Mutating a minibinder against an Asp23/Gls24 family protein

The target is an Asp23/Gls24 family envelope stress response protein from Actinomycetes.

Target sequence: MAARVAQAVERTPGVVGLHGGRFGEVATYRPGGRIAGVRLGETAQVHVVVEYGTRVPDVAAAVRDAVAPLVDTPVDVTVEDVAAPGATSTRPDAEPPSPTDHPSGRTS

Starting binder sequence: SSEEERLLRMLELKRKLEYLRNQRFEAKDKELMKKLAERFRERVERVKKINPKIGEEVERILRDIEEKIDRLQ

Every structure and binding outcome here is a computed prediction, with no measurement behind it.

Do S2P, E5R, Y19F and L20V together strengthen or weaken the starting binder's complex with the target?

Result: They are predicted to strengthen it. In the binder's first helix, F19 keeps tyrosine's packing against target Y52, G53 and V82 but, lacking the hydroxyl, loses the hydrogen bond to the T54 backbone. Binder position 20 stays marginal, positions 2 and 5 make no lasting contact, and R15 now rests against target Y52. No single mutation can take the credit. This candidate becomes the parent, the design that later mutations build on.

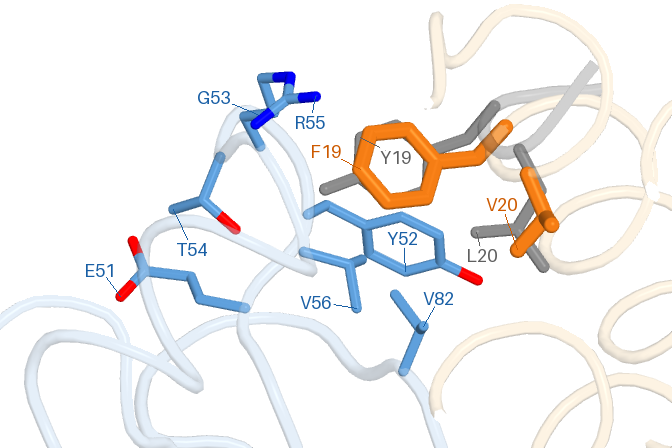
Y19F and L20V near target Y52, G53, T54 and V82, with old side chains gray, new ones orange and target residues blue. In every panel, a dashed line is a polar contact in that particular model; the text counts only contacts that most of the models share.

Where does the candidate with F19I, Q23A, K35R and L36I belong: stronger binder, weaker binder or no change?

Result: A far weaker binder, by prediction. It cannot be placed reliably on the target, so its contacts are unknown. In the parent, F19 and L36 pack against the target, K35 only grazes it, and loop residue Q23 hydrogen-bonds to the backbone of target T54 and V56. Disturbing these sites together may be too much.

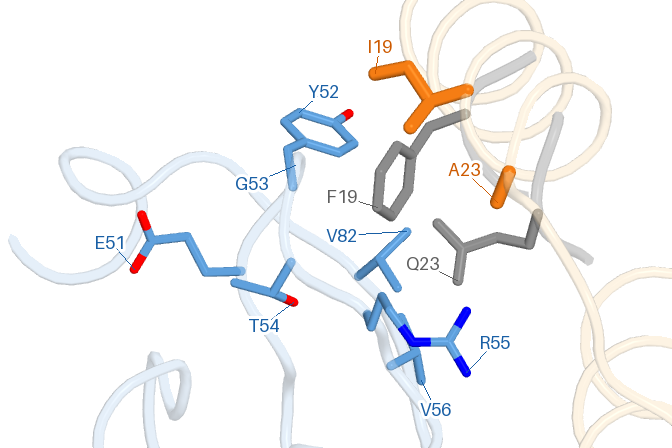
F19I and Q23A beside target Y52, T54, V56 and V82.

Weaker or stronger: the binder with F19E, F25E and M33V?

Result: Predicted to be weaker. Binder E19 still meets target Y52 and hydrogen-bonds to the G53 backbone, but loses V82. In the second helix, the shorter V33 gives up methionine's packing against target V56 and only brushes P57. Binder position 25 remains peripheral. Lost nonpolar contact is a plausible cause, and the parent stays.

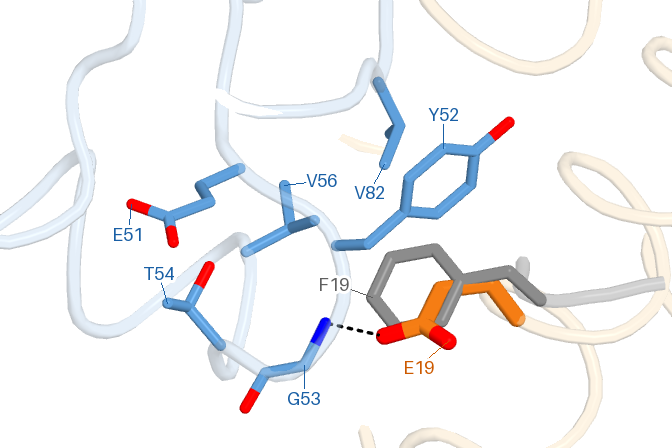
F19E with target Y52, G53 and V82.

Should the R9T candidate be considered a downgrade from the parent?

Result: No, it is predicted to be essentially a lateral move. Neither arginine nor threonine at this first-helix position holds a contact with the target, which may be why removing the charge matters little. The mutation is not kept.

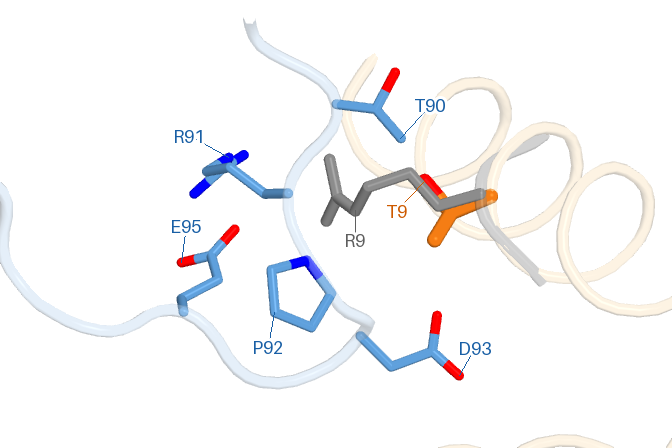
R9T with target T90, R91, P92, D93 and E95.

True or false: with R9I, K16Y, F19V and R39N, the binder no longer binds as well as the parent?

Result: True, predicted binding is much weaker. Binder Y16 lies against target Y52 and V82 but loses lysine's salt bridge to D81 and hydrogen bond to the V82 backbone. The small V19 reaches only target Y52, and the neutral N39 hardly meets E80, arginine's salt-bridge partner. Binder position 9 stays out of contact. The loss of charge pairing and the loss of packing may both contribute.

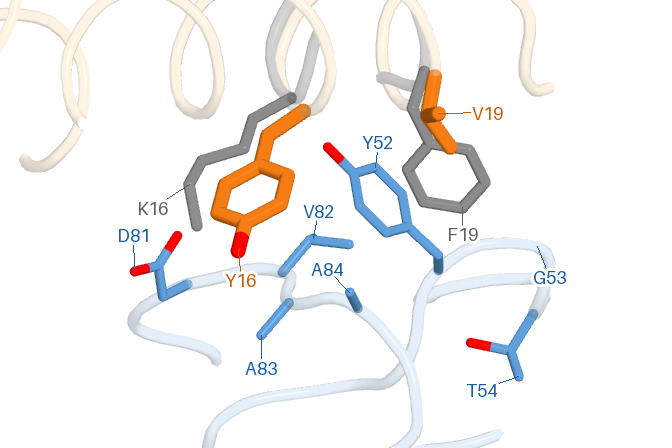
K16Y and F19V near target Y52, G53, D81 and V82.

Does L36E strengthen or weaken the complex?

Result: It greatly weakens the modelled complex. Binder L36, in the second helix, packs against target V79 and E80, while glutamate keeps only V79. Nearby, binder L32 loses target V79 and binder M33 loses target V56, and a new salt bridge from K35 to target D76 does not compensate. A carboxylate probably fits poorly on a nonpolar patch bordered by acidic residues.

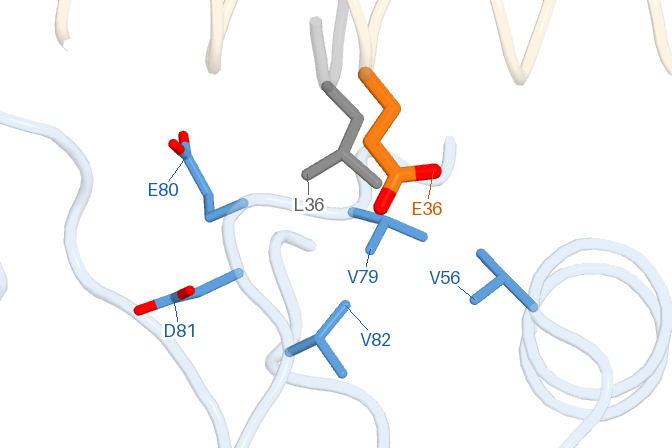
L36E among target V56, V79, E80 and D81.

Which bin fits E26D, L32F and R43A together: stronger binder, weaker binder or no change?

Result: A much weaker binder is predicted. Binder L32 fits against target P57, A60 and V79, whereas the bulkier phenylalanine keeps only A60. Farther along the second helix, A43 loses arginine's salt bridges to target D81 and D93. Binder position 26 still only grazes target R55. The binder shifts, and its K16, M33 and L36 also lose contacts, so the cause may be shared.

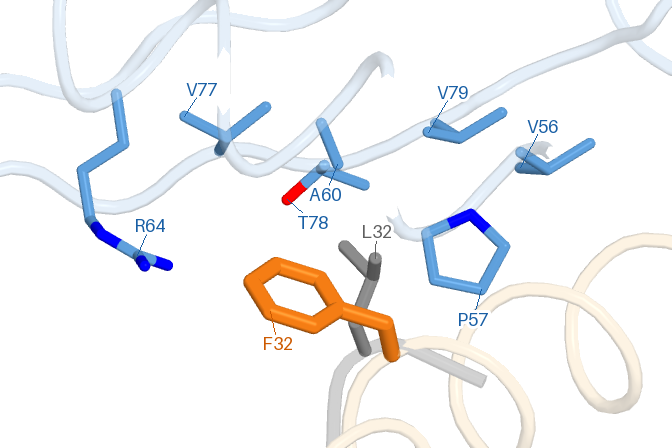
L32F beside target P57, A60 and V79.

Is the binder with Q23A, L32S and E42R weaker or stronger?

Result: Far weaker, in the prediction. Binder A23 cannot make glutamine's hydrogen bonds to the target backbone, and the small, polar S32 retains only a slight touch on target P57. E42R turns a salt bridge with target R22 into a meeting of positive charges. Each change looks unfavorable, but their effects cannot be separated.

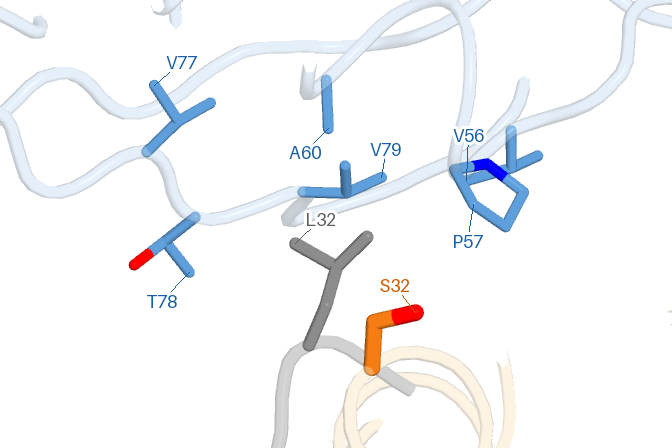
L32S with target P57, A60 and V79.

Is the candidate with R15I, F19H, R24Y and L32N a downgrade from the parent?

Result: Yes, a predicted downgrade. Binder I15 keeps target Y52 and adds P85, while Y24 keeps its backbone hydrogen bond to target R55 and adds packing there. H19 hydrogen-bonds to the backbone of target G53 and T54 but loses V82. N32 trades leucine's packing for hydrogen bonds to the backbone of target V77 and V79. The new polar contacts may not repay the nonpolar ones lost, since polar groups must shed water to bind.

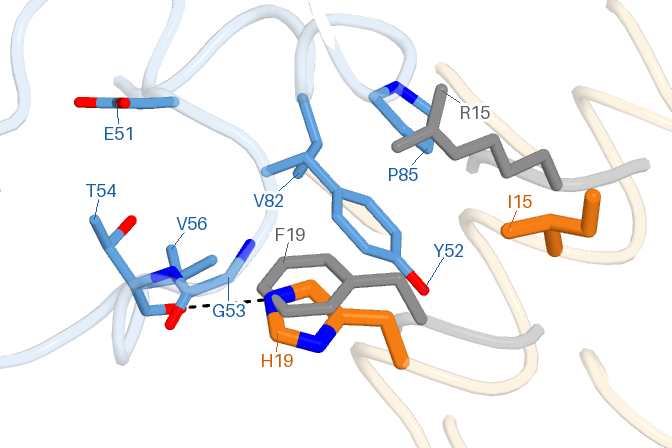
F19H and R15I near target Y52, G53, T54 and P85.

True or false: F19Q, Q23Y and K35H leave the binder holding the target less well than the parent does?

Result: True, it is expected to bind less well. Binder Q19 keeps target Y52 and hydrogen-bonds to the G53 backbone but, like E19 and H19, loses V82. Y23 lies against target T54 and R55 and loses the hydrogen bond to V56, while H35 engages target T78 and E80. The binder shifts, and its D29 loses the salt bridge to target R55. The recurring pattern suggests that position 19 prefers a large nonpolar ring.

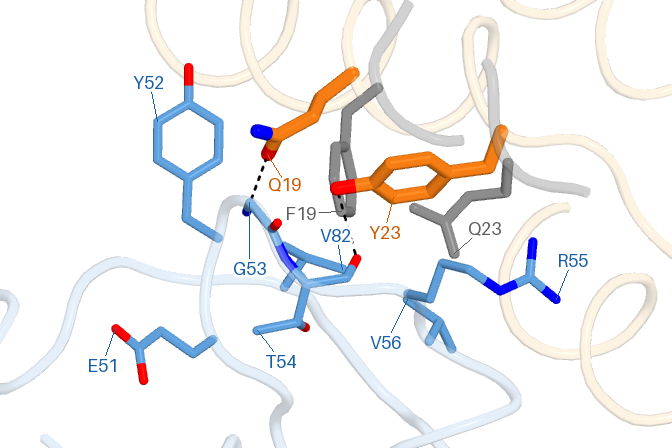
F19Q and Q23Y beside target Y52, G53, T54 and R55.

Does R39I strengthen or weaken the complex with the target?

Result: It strengthens the predicted complex. In the second helix, isoleucine still packs against target E80 but gives up arginine's salt bridge to it. Binder K35 gains packing with target T78, while binder L36 loses target E80. The salt bridge appears dispensable, although these contacts do not clearly explain the gain. This candidate is the new parent.

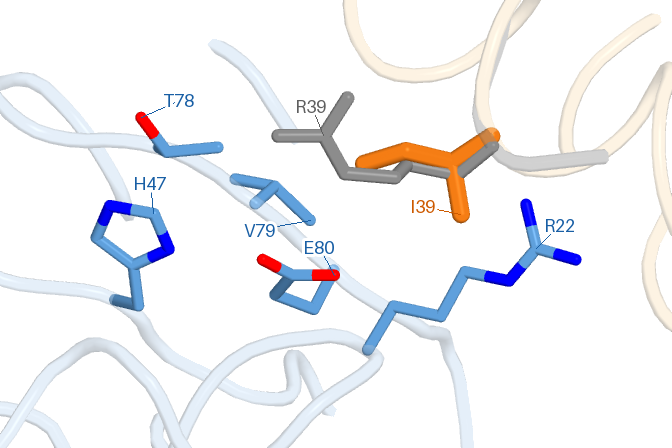
R39I with target T78, V79 and E80.

How does V47A sort: stronger binder, weaker binder or no change?

Result: Essentially no change in predicted binding. Neither side chain at this second-helix position keeps hold of the target. Elsewhere, binder F19 gains target V56 and binder L32 loses target V79. The parent keeps its valine.

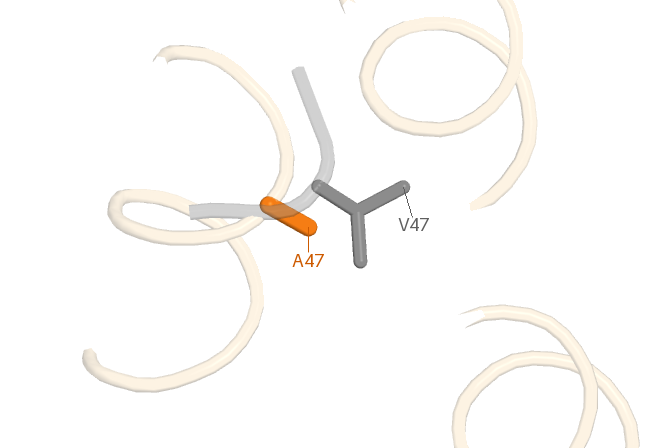
V47A, with no target residue near enough to draw.

Weaker or stronger: the binder with R6Q?

Result: Neither, by prediction. Position 6, early in the binder's first helix, has no lasting target contact as arginine or glutamine, so its charge seems to matter little. The parent is unchanged.

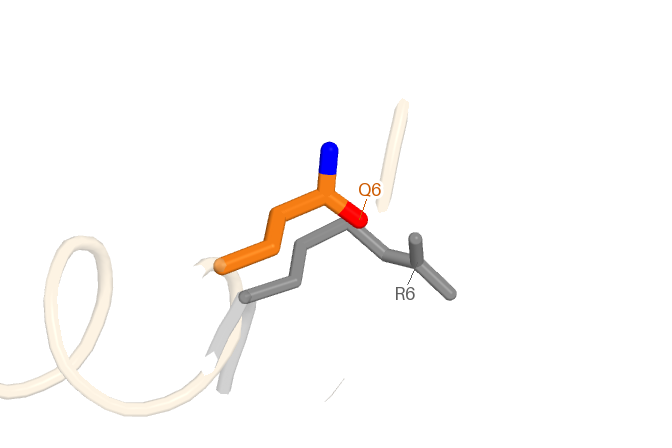
R6Q, with no target residue within drawing range.

Should the candidate with R9H, I39K and R43K count as a downgrade?

Result: No, its computed binding is about level with the parent's. Binder K39 packs against target E80 and restores a salt bridge there, K43 preserves the one to target D81, and H9 makes no steady contact. Some contacts disappear, including binder K16's hydrogen bond to the target V82 backbone. Gains and losses may cancel, and these mutations are not carried forward.

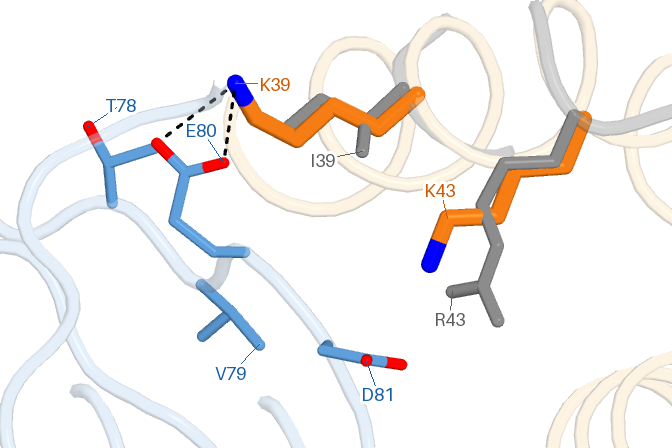
I39K and R43K beside target E80 and D81.

True or false: with R6Q, M10I and F25L, the binder no longer binds as well as the parent?

Result: False, it is predicted to bind better. In the binder's loop, F25 only skims target R55, whereas L25 settles against P57, a suitable nonpolar partner. Binder F19 also gains target V56, while positions 6 and 10 stay off the interface. R6Q alone changes little and the new contact points toward F25L, but a contribution from M10I cannot be excluded. All three mutations pass into the new parent.

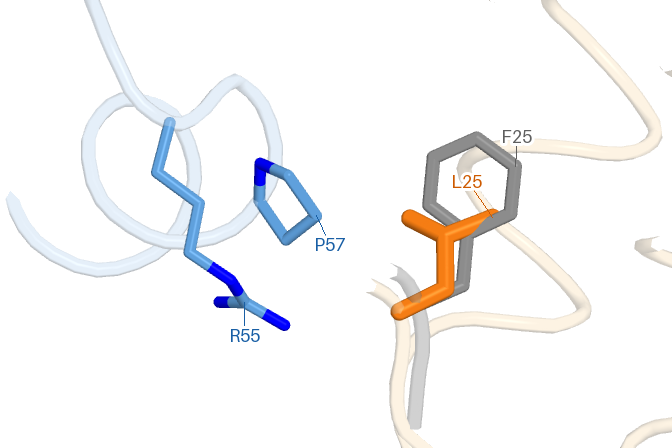
F25L near target R55 and P57, with the old binder laid onto the new pose.

Does Q23M strengthen or weaken the complex?

Result: It is predicted to do neither. Methionine gives up glutamine's hydrogen bonds to the backbone of target T54 and V56 but packs against R55 and V56. Binder L32 gains target V56 as binder F19 loses it, and L25 leaves target P57. Packing may be able to stand in for hydrogen bonding at this loop position. The parent keeps Q23.

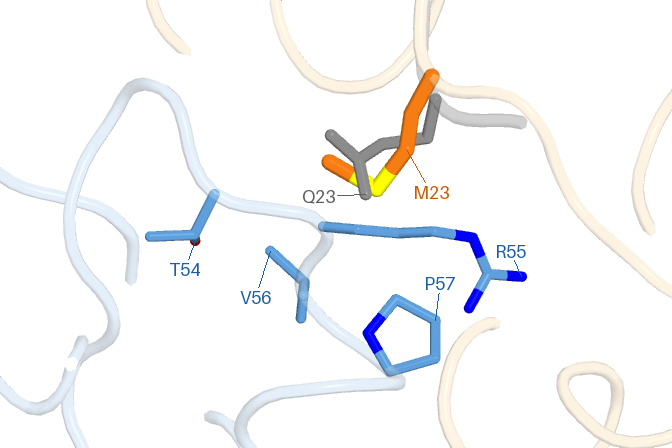
Q23M with target T54, R55, V56 and P57.

Where do R5K, L32F, L36Y and R43L together put the candidate: stronger binder, weaker binder or no change?

Result: A far weaker binder is expected. Binder F32 and Y36 both contact target V56 and V79, with F32 also keeping P57 and A60. L43 exchanges the salt bridge to target D81 for contact with P99 through H102, and binder K5 has no steady partner. The binder shifts, losing its K16 hydrogen bond, its F19 contact with target G53 and its L25 contact with target P57. The larger rings may crowd the fit, though the lost charge pair could matter too.

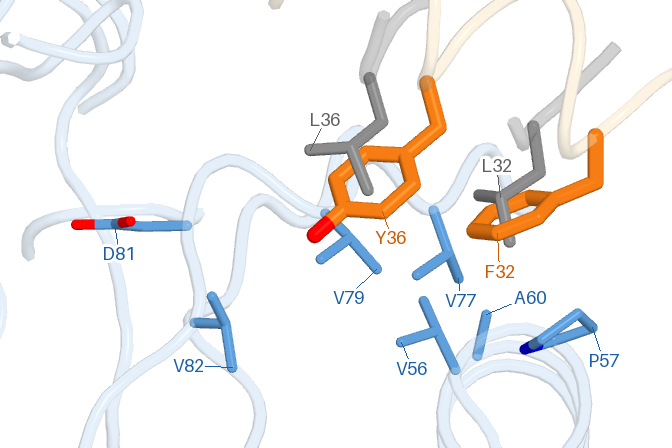
L32F and L36Y among target V56, P57, A60 and V79.

The best design overall carries S2P, E5R, R6Q, M10I, Y19F, L20V, F25L and R39I. It is predicted to bind far better than the starting binder, and its interface is modelled with confidence.

Final binder sequence: SPEERQLLRILELKRKLEFVRNQRLEAKDKELMKKLAEIFRERVERVKKINPKIGEEVERILRDIEEKIDRLQ

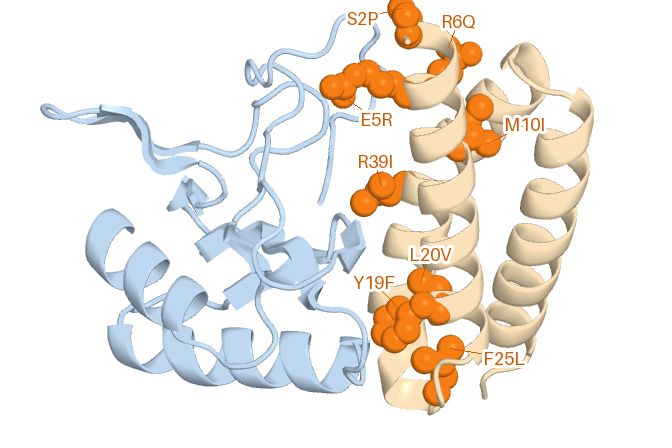
The whole final complex, with the target pale blue, the binder pale orange and side chains that differ from the start as orange spheres.

The predictions favor a binder that covers the target's nonpolar surface with well-sized side chains. Phenylalanine at binder position 19 spans target Y52, G53, V56 and V82, with binder R15 also resting on Y52. Binder L25, L32, M33 and L36 cover target V56, P57, A60 and V79. At position 39, isoleucine does better than arginine against target E80. Position 23 suits glutamine, which hydrogen-bonds to the target backbone, or methionine, which packs instead.

Around this center, the favored designs keep complementary charges: binder K16 and R43 with target D81, binder D29 with target R55, and binder E42 with target R22. Lysine also seems acceptable at 43.

The clearest thing to avoid is glutamate at binder position 36. The predictions also disfavor smaller or polar replacements for F19, polar or aromatic residues at 32, tyrosine at 36, alanine at 23, uncharged residues at 16 or 43, and a positive charge at 42. These warnings are less certain, because each comes from candidates carrying several mutations at once.